A binder to the tail terminator protein faces a mixed surface, where valines and prolines lie among charged and polar groups on strands and a neighboring helix. It must cover the nonpolar patches without leaving buried charges unpaired. Here the binder is a helical miniprotein of 76 residues. All structures are modeled, and all binding outcomes are predicted rather than measured.

Target sequence: MASIREQILQSLTTTLAATSGVRAVYRSRAEAFGRSEAPVLVIQPGPGRAVRHSTCKLHHTLDVEVIVHTRGATPDSLADPIIVSAHALIMADTTIGGLAVDIVPTNSDPQIDPGDLSSMWWVHTYEVQYRTRDADLTQA

Starting binder: SLEEELRRLEAERARLRARSAELNEIIREARKQLEAARSQGPEEYEAAKAYLQGVQAEWKGVNAQQMEVSRQIMDL

This is the structural model for those sequences.
Amino acid sequence: MASIREQILQSLTTTLAATSGVRAVYRSRAEAFGRSEAPVLVIQPGPGRAVRHSTCKLHHTLDVEVIVHTRGATPDSLADPIIVSAHALIMADTTIGGLAVDIVPTNSDPQIDPGDLSSMWWVHTYEVQYRTRDADLTQA
Amino acid sequence: SLEEELRRLEAERARLRARSAELNEIIREARKQLEAARSQGPEEYEAAKAYLQGVQAEWKGVNAQQMEVSRQIMDL
């Protein structure tokens, strides 16, 4: 059985498959994209932290990165409708099907590729709160 | 009372969510203005950048408050 963390990531990836305006949606990608692959959306985990909530529960926070990769004369303008679509999908259910306490956006960081100024990676970070049993990451 | 505290927290979360949505739209407009300022000169660009950074800081603060309120609601 997958951890609550993994279930949240899988649910967000499924939700974000409906994002308008992208050629593909990836759950993490280690390899560089070719020029013809843009625009794409990448979902990947960032840092997580846990604190003890009670003698038997942990309260977790997890950063989730939603990254819009675009290429063109104005790659930031090209990314705008894509992130609008993705954000609406995420915020339609802030409990992520009951897996999470809440999810909020926490950061937005546009990064132009220093080797190709027509290429942009726009990192939108969301923070997810969820709870697990202290000894069982698969149970809330 | 716990009931009074829950109502207060839920109202605060609703207020924070509404403000966050408002700030998100302001940030989107501020980013458009920053890009337009790029062709106007470095002083115009830096002023637009500073404005955007200020709105982003408020937005991040509102979202952090919402997360804390959501945690407090769950703790009740």

Each step mutates the baseline, the best design so far. The first is E35S, on helix 1, where the binder's Glu35 lies near the like charge of target Asp76. The mutation is expected to leave the complex about as stable, and is not kept. Ser35 hardly reaches Asp76, and the repulsion it removes probably costs little.

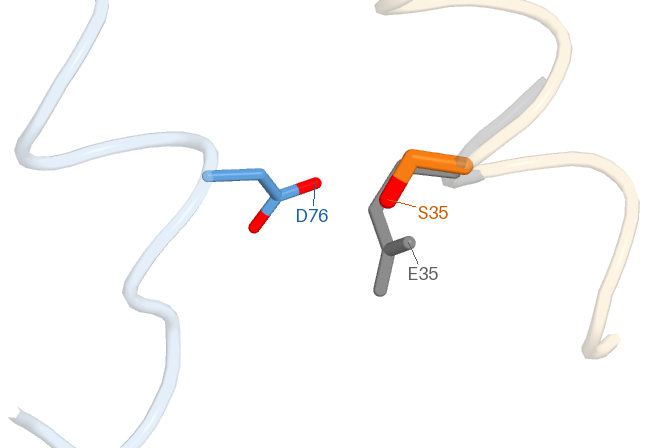
E35S beside target Asp76, with the old side chain in gray, the new one in orange and target residues in blue. Here and below, any dashes link polar atoms that lie close in one sampled model; the discussion ignores those that don't recur across predictions.

D75E lengthens a helix 2 aspartate that hydrogen-bonds to target His53 and forms a salt bridge with Arg131. In the prediction, the variant seems to bind far less strongly than the baseline. It cannot be placed reliably on the target. Since the charge is unchanged, side-chain reach probably matters.

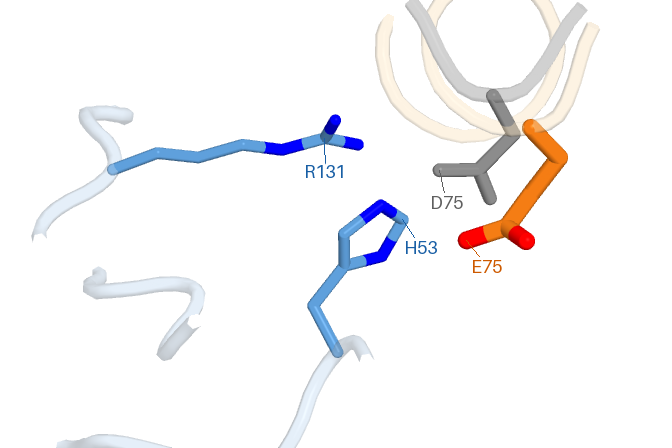
D75E with target His53 and Arg131.

N24D changes a helix 1 asparagine that only grazes target His87. The prediction is that binding strengthens, and this becomes the baseline. Asp24 also just grazes His87, while binder Met67 gains contact with target Asp102. These contacts do not clearly explain the improvement.

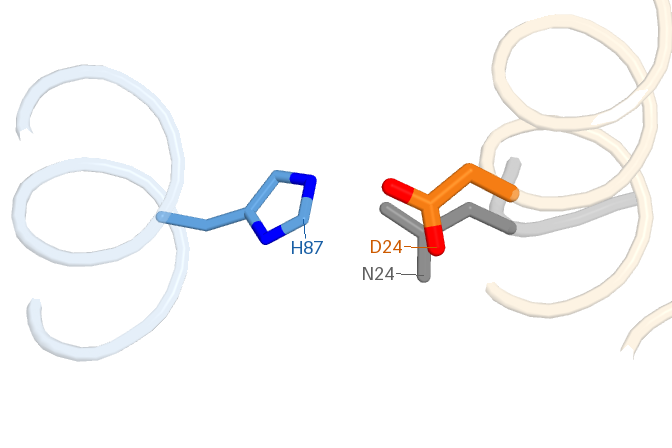
N24D beside target His87.

M74F replaces a helix 2 methionine resting against target Val101 and Arg131. The computed verdict is a large gain, and the mutation is kept. Phe74 has the same partners, and its rigid ring plausibly covers them better. Nearby, binder Met67 gains target Ile103 but loses Glu127 and a backbone hydrogen bond to Gln129; binder Asp75 loses its hydrogen bond to target His53.

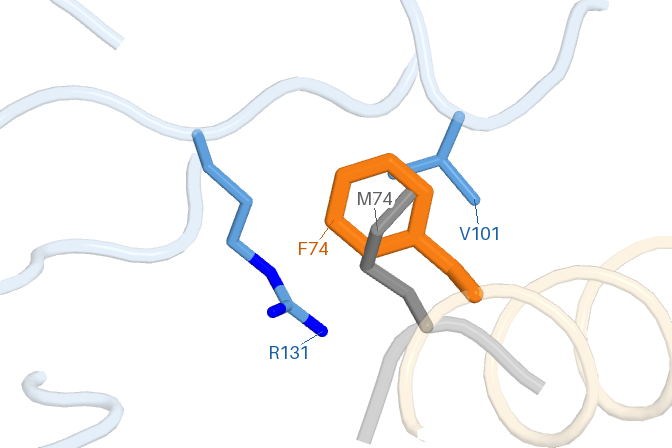
M74F with target Val101 and Arg131.

N63R+Q66Y alters the middle of helix 2. Asn63 lies against target Val104 and Pro105, hydrogen-bonding to the latter's backbone, and Gln66 hydrogen-bonds to target Asp102. The variant is predicted to fall far short of the baseline. No dependable pose emerges. Larger side chains may disrupt these close polar contacts, though either mutation could be responsible.

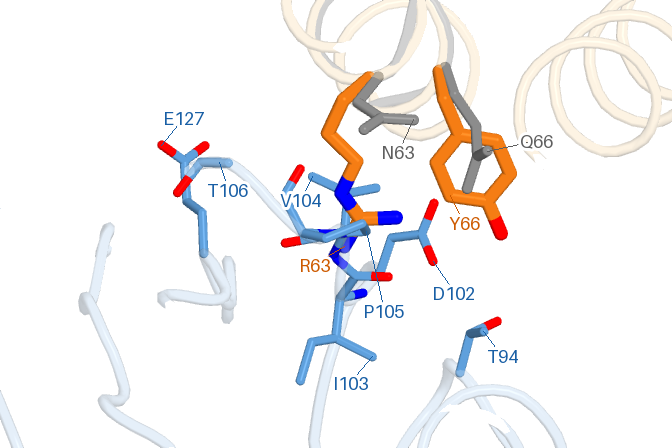
N63R+Q66Y laid onto the earlier design's pose, near target Asp102, Val104 and Pro105.

R17F replaces a helix 1 arginine that hydrogen-bonds to target Thr94 and pairs with Asp102. With it applied, predicted binding is greatly reduced. The binder's placement becomes uncertain, perhaps because phenylalanine supplies neither charge nor side-chain hydrogen bonds.

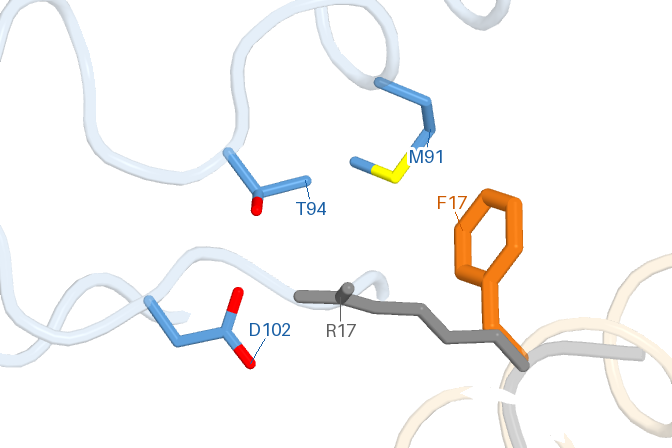
R17F laid onto the earlier design's pose, near target Met91, Thr94 and Asp102.

K60Q+M67Y returns to helix 2, where Lys60 hydrogen-bonds to target Asn107 and Met67 nestles among target Asp102, Ile103, Val104 and Gln129. The pair is expected to weaken the complex greatly. No clear binding mode remains. Tyrosine may fit poorly where flexible methionine sits, but the two effects cannot be separated.

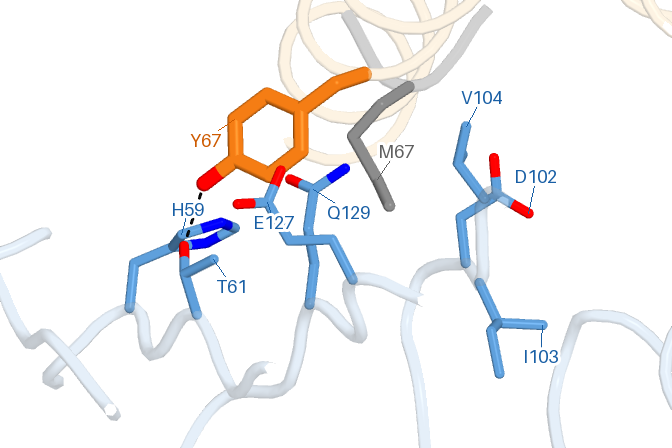
M67Y among target Asp102, Ile103, Val104 and Gln129.

Q66R puts a positive charge in place of the glutamine bonded to target Asp102. The modeled variant appears to bind far less strongly than the baseline. Arg66 forms a salt bridge with target Asp102, bonds to the Ile103 backbone and touches Val104. However, binder Arg17 loses target Thr94 and Asp102, and binder Met67 trades target Asp102 for Glu127 and a backbone bond to Gln129. The arginines may compete for one carboxylate, here leaving Arg17 with no substitute partner.

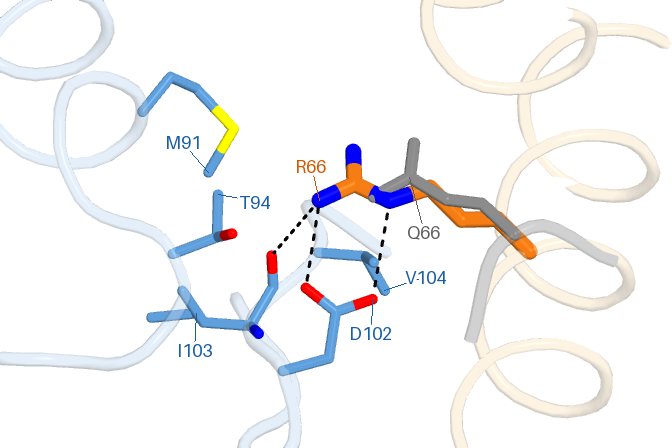
Q66R with target Thr94, Asp102, Ile103 and Val104.

R71Y replaces a helix 2 arginine that leans on target His59, near the like charge of Arg131. The prediction is that binding weakens. Tyr71 still touches His59, and binder Asp75 regains its hydrogen bond to target His53, so the contacts leave the loss unexplained.

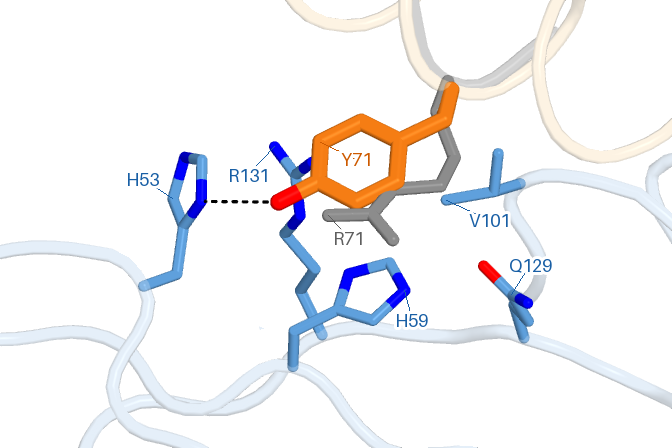
R71Y with target His53, His59 and Arg131.

M67G+R71E reverses that arginine's charge and removes the methionine side chain lying across target Asp102 to Val104 and Gln129. The computed verdict is a large loss. Glu71 keeps target His59 and pairs with Arg131, but Gly67 makes only a backbone hydrogen bond to target Gln129, and binder Asn63 loses target Val104. Lost packing and glycine's poor helix propensity may outweigh the salt bridge, although neither mutation is tested alone.

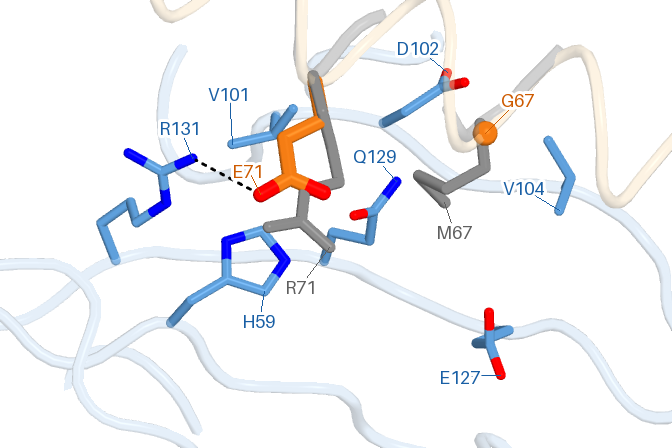
M67G+R71E with target His59, Val104, Gln129 and Arg131.

Q66R+R71L changes both the glutamine bonded to target Asp102 and the arginine beside target His59 and Arg131. The variant is predicted to outperform the baseline, and replaces it. Arg66 again engages target Asp102 and the Ile103 backbone, while Leu71 meets target Val101. Binder Met67 loses target Ile103. Binder Arg17 again loses its partners, but now settles against target Met91 and bonds to its backbone. That contact and the leucine's nonpolar packing may explain the contrast with Q66R alone. Without a separate R71L variant, Arg66's contribution remains unknown.

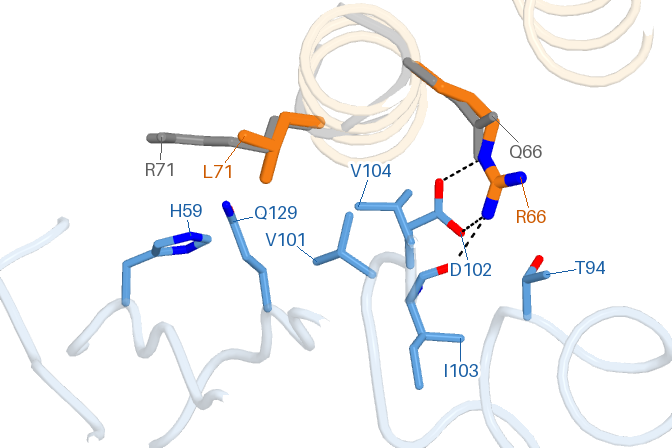
Q66R+R71L with target His59, Val101, Asp102 and Ile103.

L71Y exchanges the leucine on target Val101 for an aromatic residue. With it applied, predicted binding drops sharply. No trustworthy pose is found. Tyrosine has now fared poorly here in two backgrounds, suggesting that its ring is too bulky.

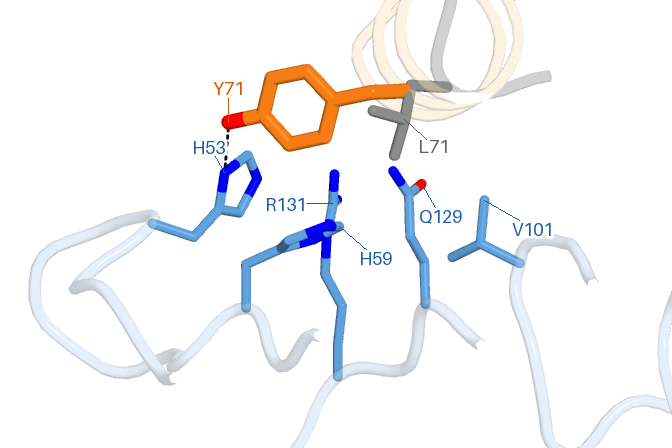
L71Y near target His59, Val101 and Arg131.

R28I replaces a helix 1 arginine that pairs with target Asp80 and rests on Val84. It is expected to weaken the complex. Ile28 scarcely reaches Asp80 and misses Val84, so the loss probably reflects missing charge and reach.

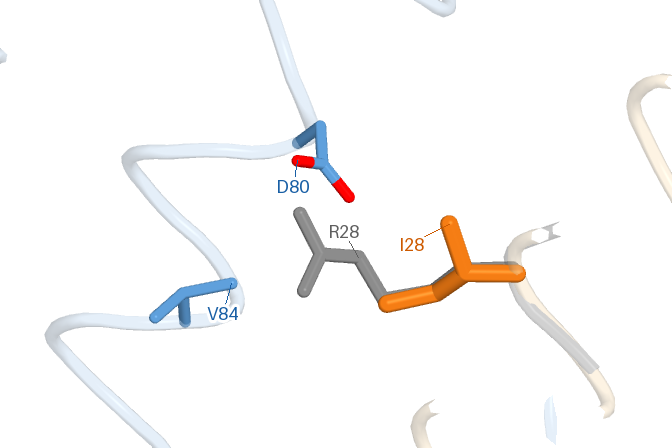
R28I with target Asp80 and Val84.

M67A+F74M shortens the methionine touching target Asp102, Val104 and Gln129, and removes the ring covering target Val101 and Arg131. In the prediction, this variant seems to bind far less strongly than the baseline. Its position on the target is unresolved. Undoing M74F probably contributes, and alanine may sacrifice further packing.

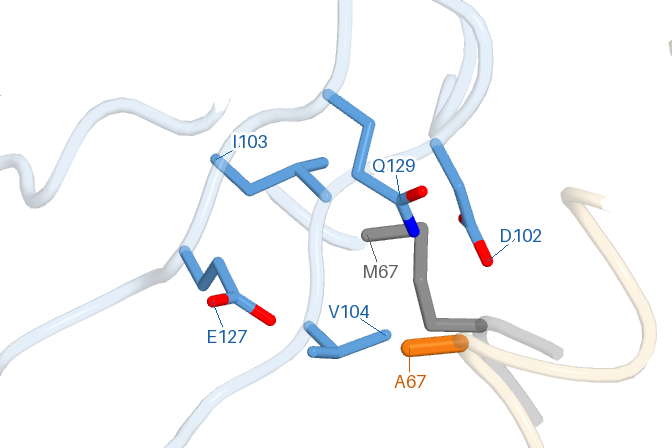
M67A near target Asp102, Val104 and Gln129.

R28K substitutes another cation for the arginine on target Asp80 and Val84. The prediction is that binding stays about the same, so the baseline stands. Lys28 keeps the salt bridge without touching Val84. Together with R28I, this suggests that the charge pair matters more than the packing.

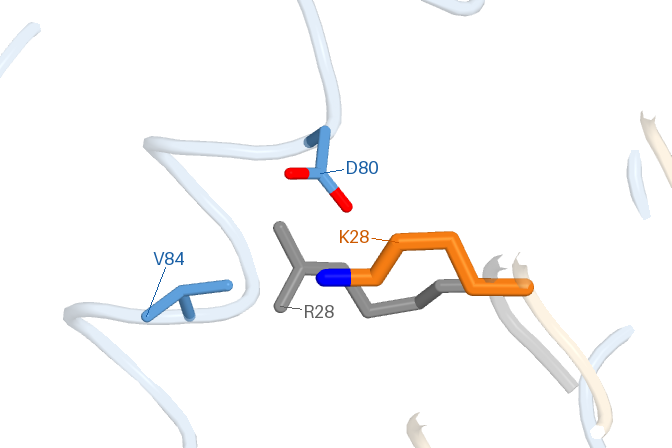
R28K with target Asp80 and Val84.

D24E extends the aspartate that brushes target His87. The computed verdict is neutral, and Asp24 stays. Glu24 lies against His87 and hydrogen-bonds to it, while binder Lys60 adds packing against target Thr106 and Asn107. The cost of ordering and desolvating a longer side chain may cancel these additions.

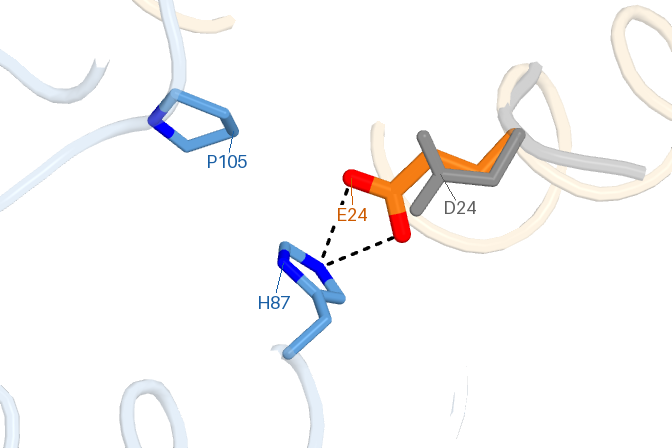
D24E with target His87 and Pro105.

The best design overall carries N24D+Q66R+R71L+M74F. It is predicted to bind far better than the starting design, with a confidently modeled interface.

Final binder: SLEEELRRLEAERARLRARSAELDEIIREARKQLEAARSQGPEEYEAAKAYLQGVQAEWKGVNAQRMEVSLQIFDL

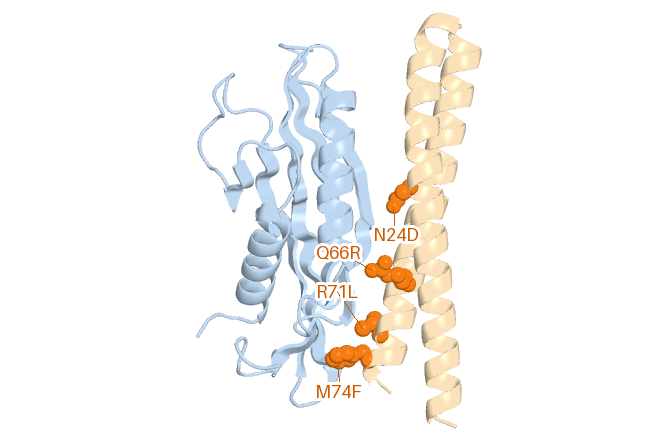
The whole final complex, with the target in pale blue, the binder in pale orange and side chains that differ from the start as orange spheres.

The predictions favor a binder whose second helix lays nonpolar side chains along the target's strands: Met67 over target Val104, and Leu71 and Phe74 over target Val101. Polar contacts frame this patch. Binder Asn63 bonds to the backbone of target Pro105, binder Ser70 and Arg66 engage target Asp102, and the binder's short Asp75 pairs with target Arg131. Arg66 appears in an improved design only alongside Leu71.

On helix 1, the predictions favor arginine over phenylalanine at 17, an acidic residue at 24, and a cation at 28 facing target Asp80. Binder Trp59 covers target Pro105 to Asn107, and binder Arg31 rests on target Pro110 and Trp122, though these two, like Ser70, are never varied.

The predictions argue against tyrosine at binder position 71, glutamate at 75 and isoleucine at 28. On the weaker evidence of paired mutations, they also disfavor shrinking or enlarging Met67 and combining Arg63 with Tyr66. A new salt bridge does not by itself ensure better predicted binding, and should be weighed against the neighboring contacts that are lost.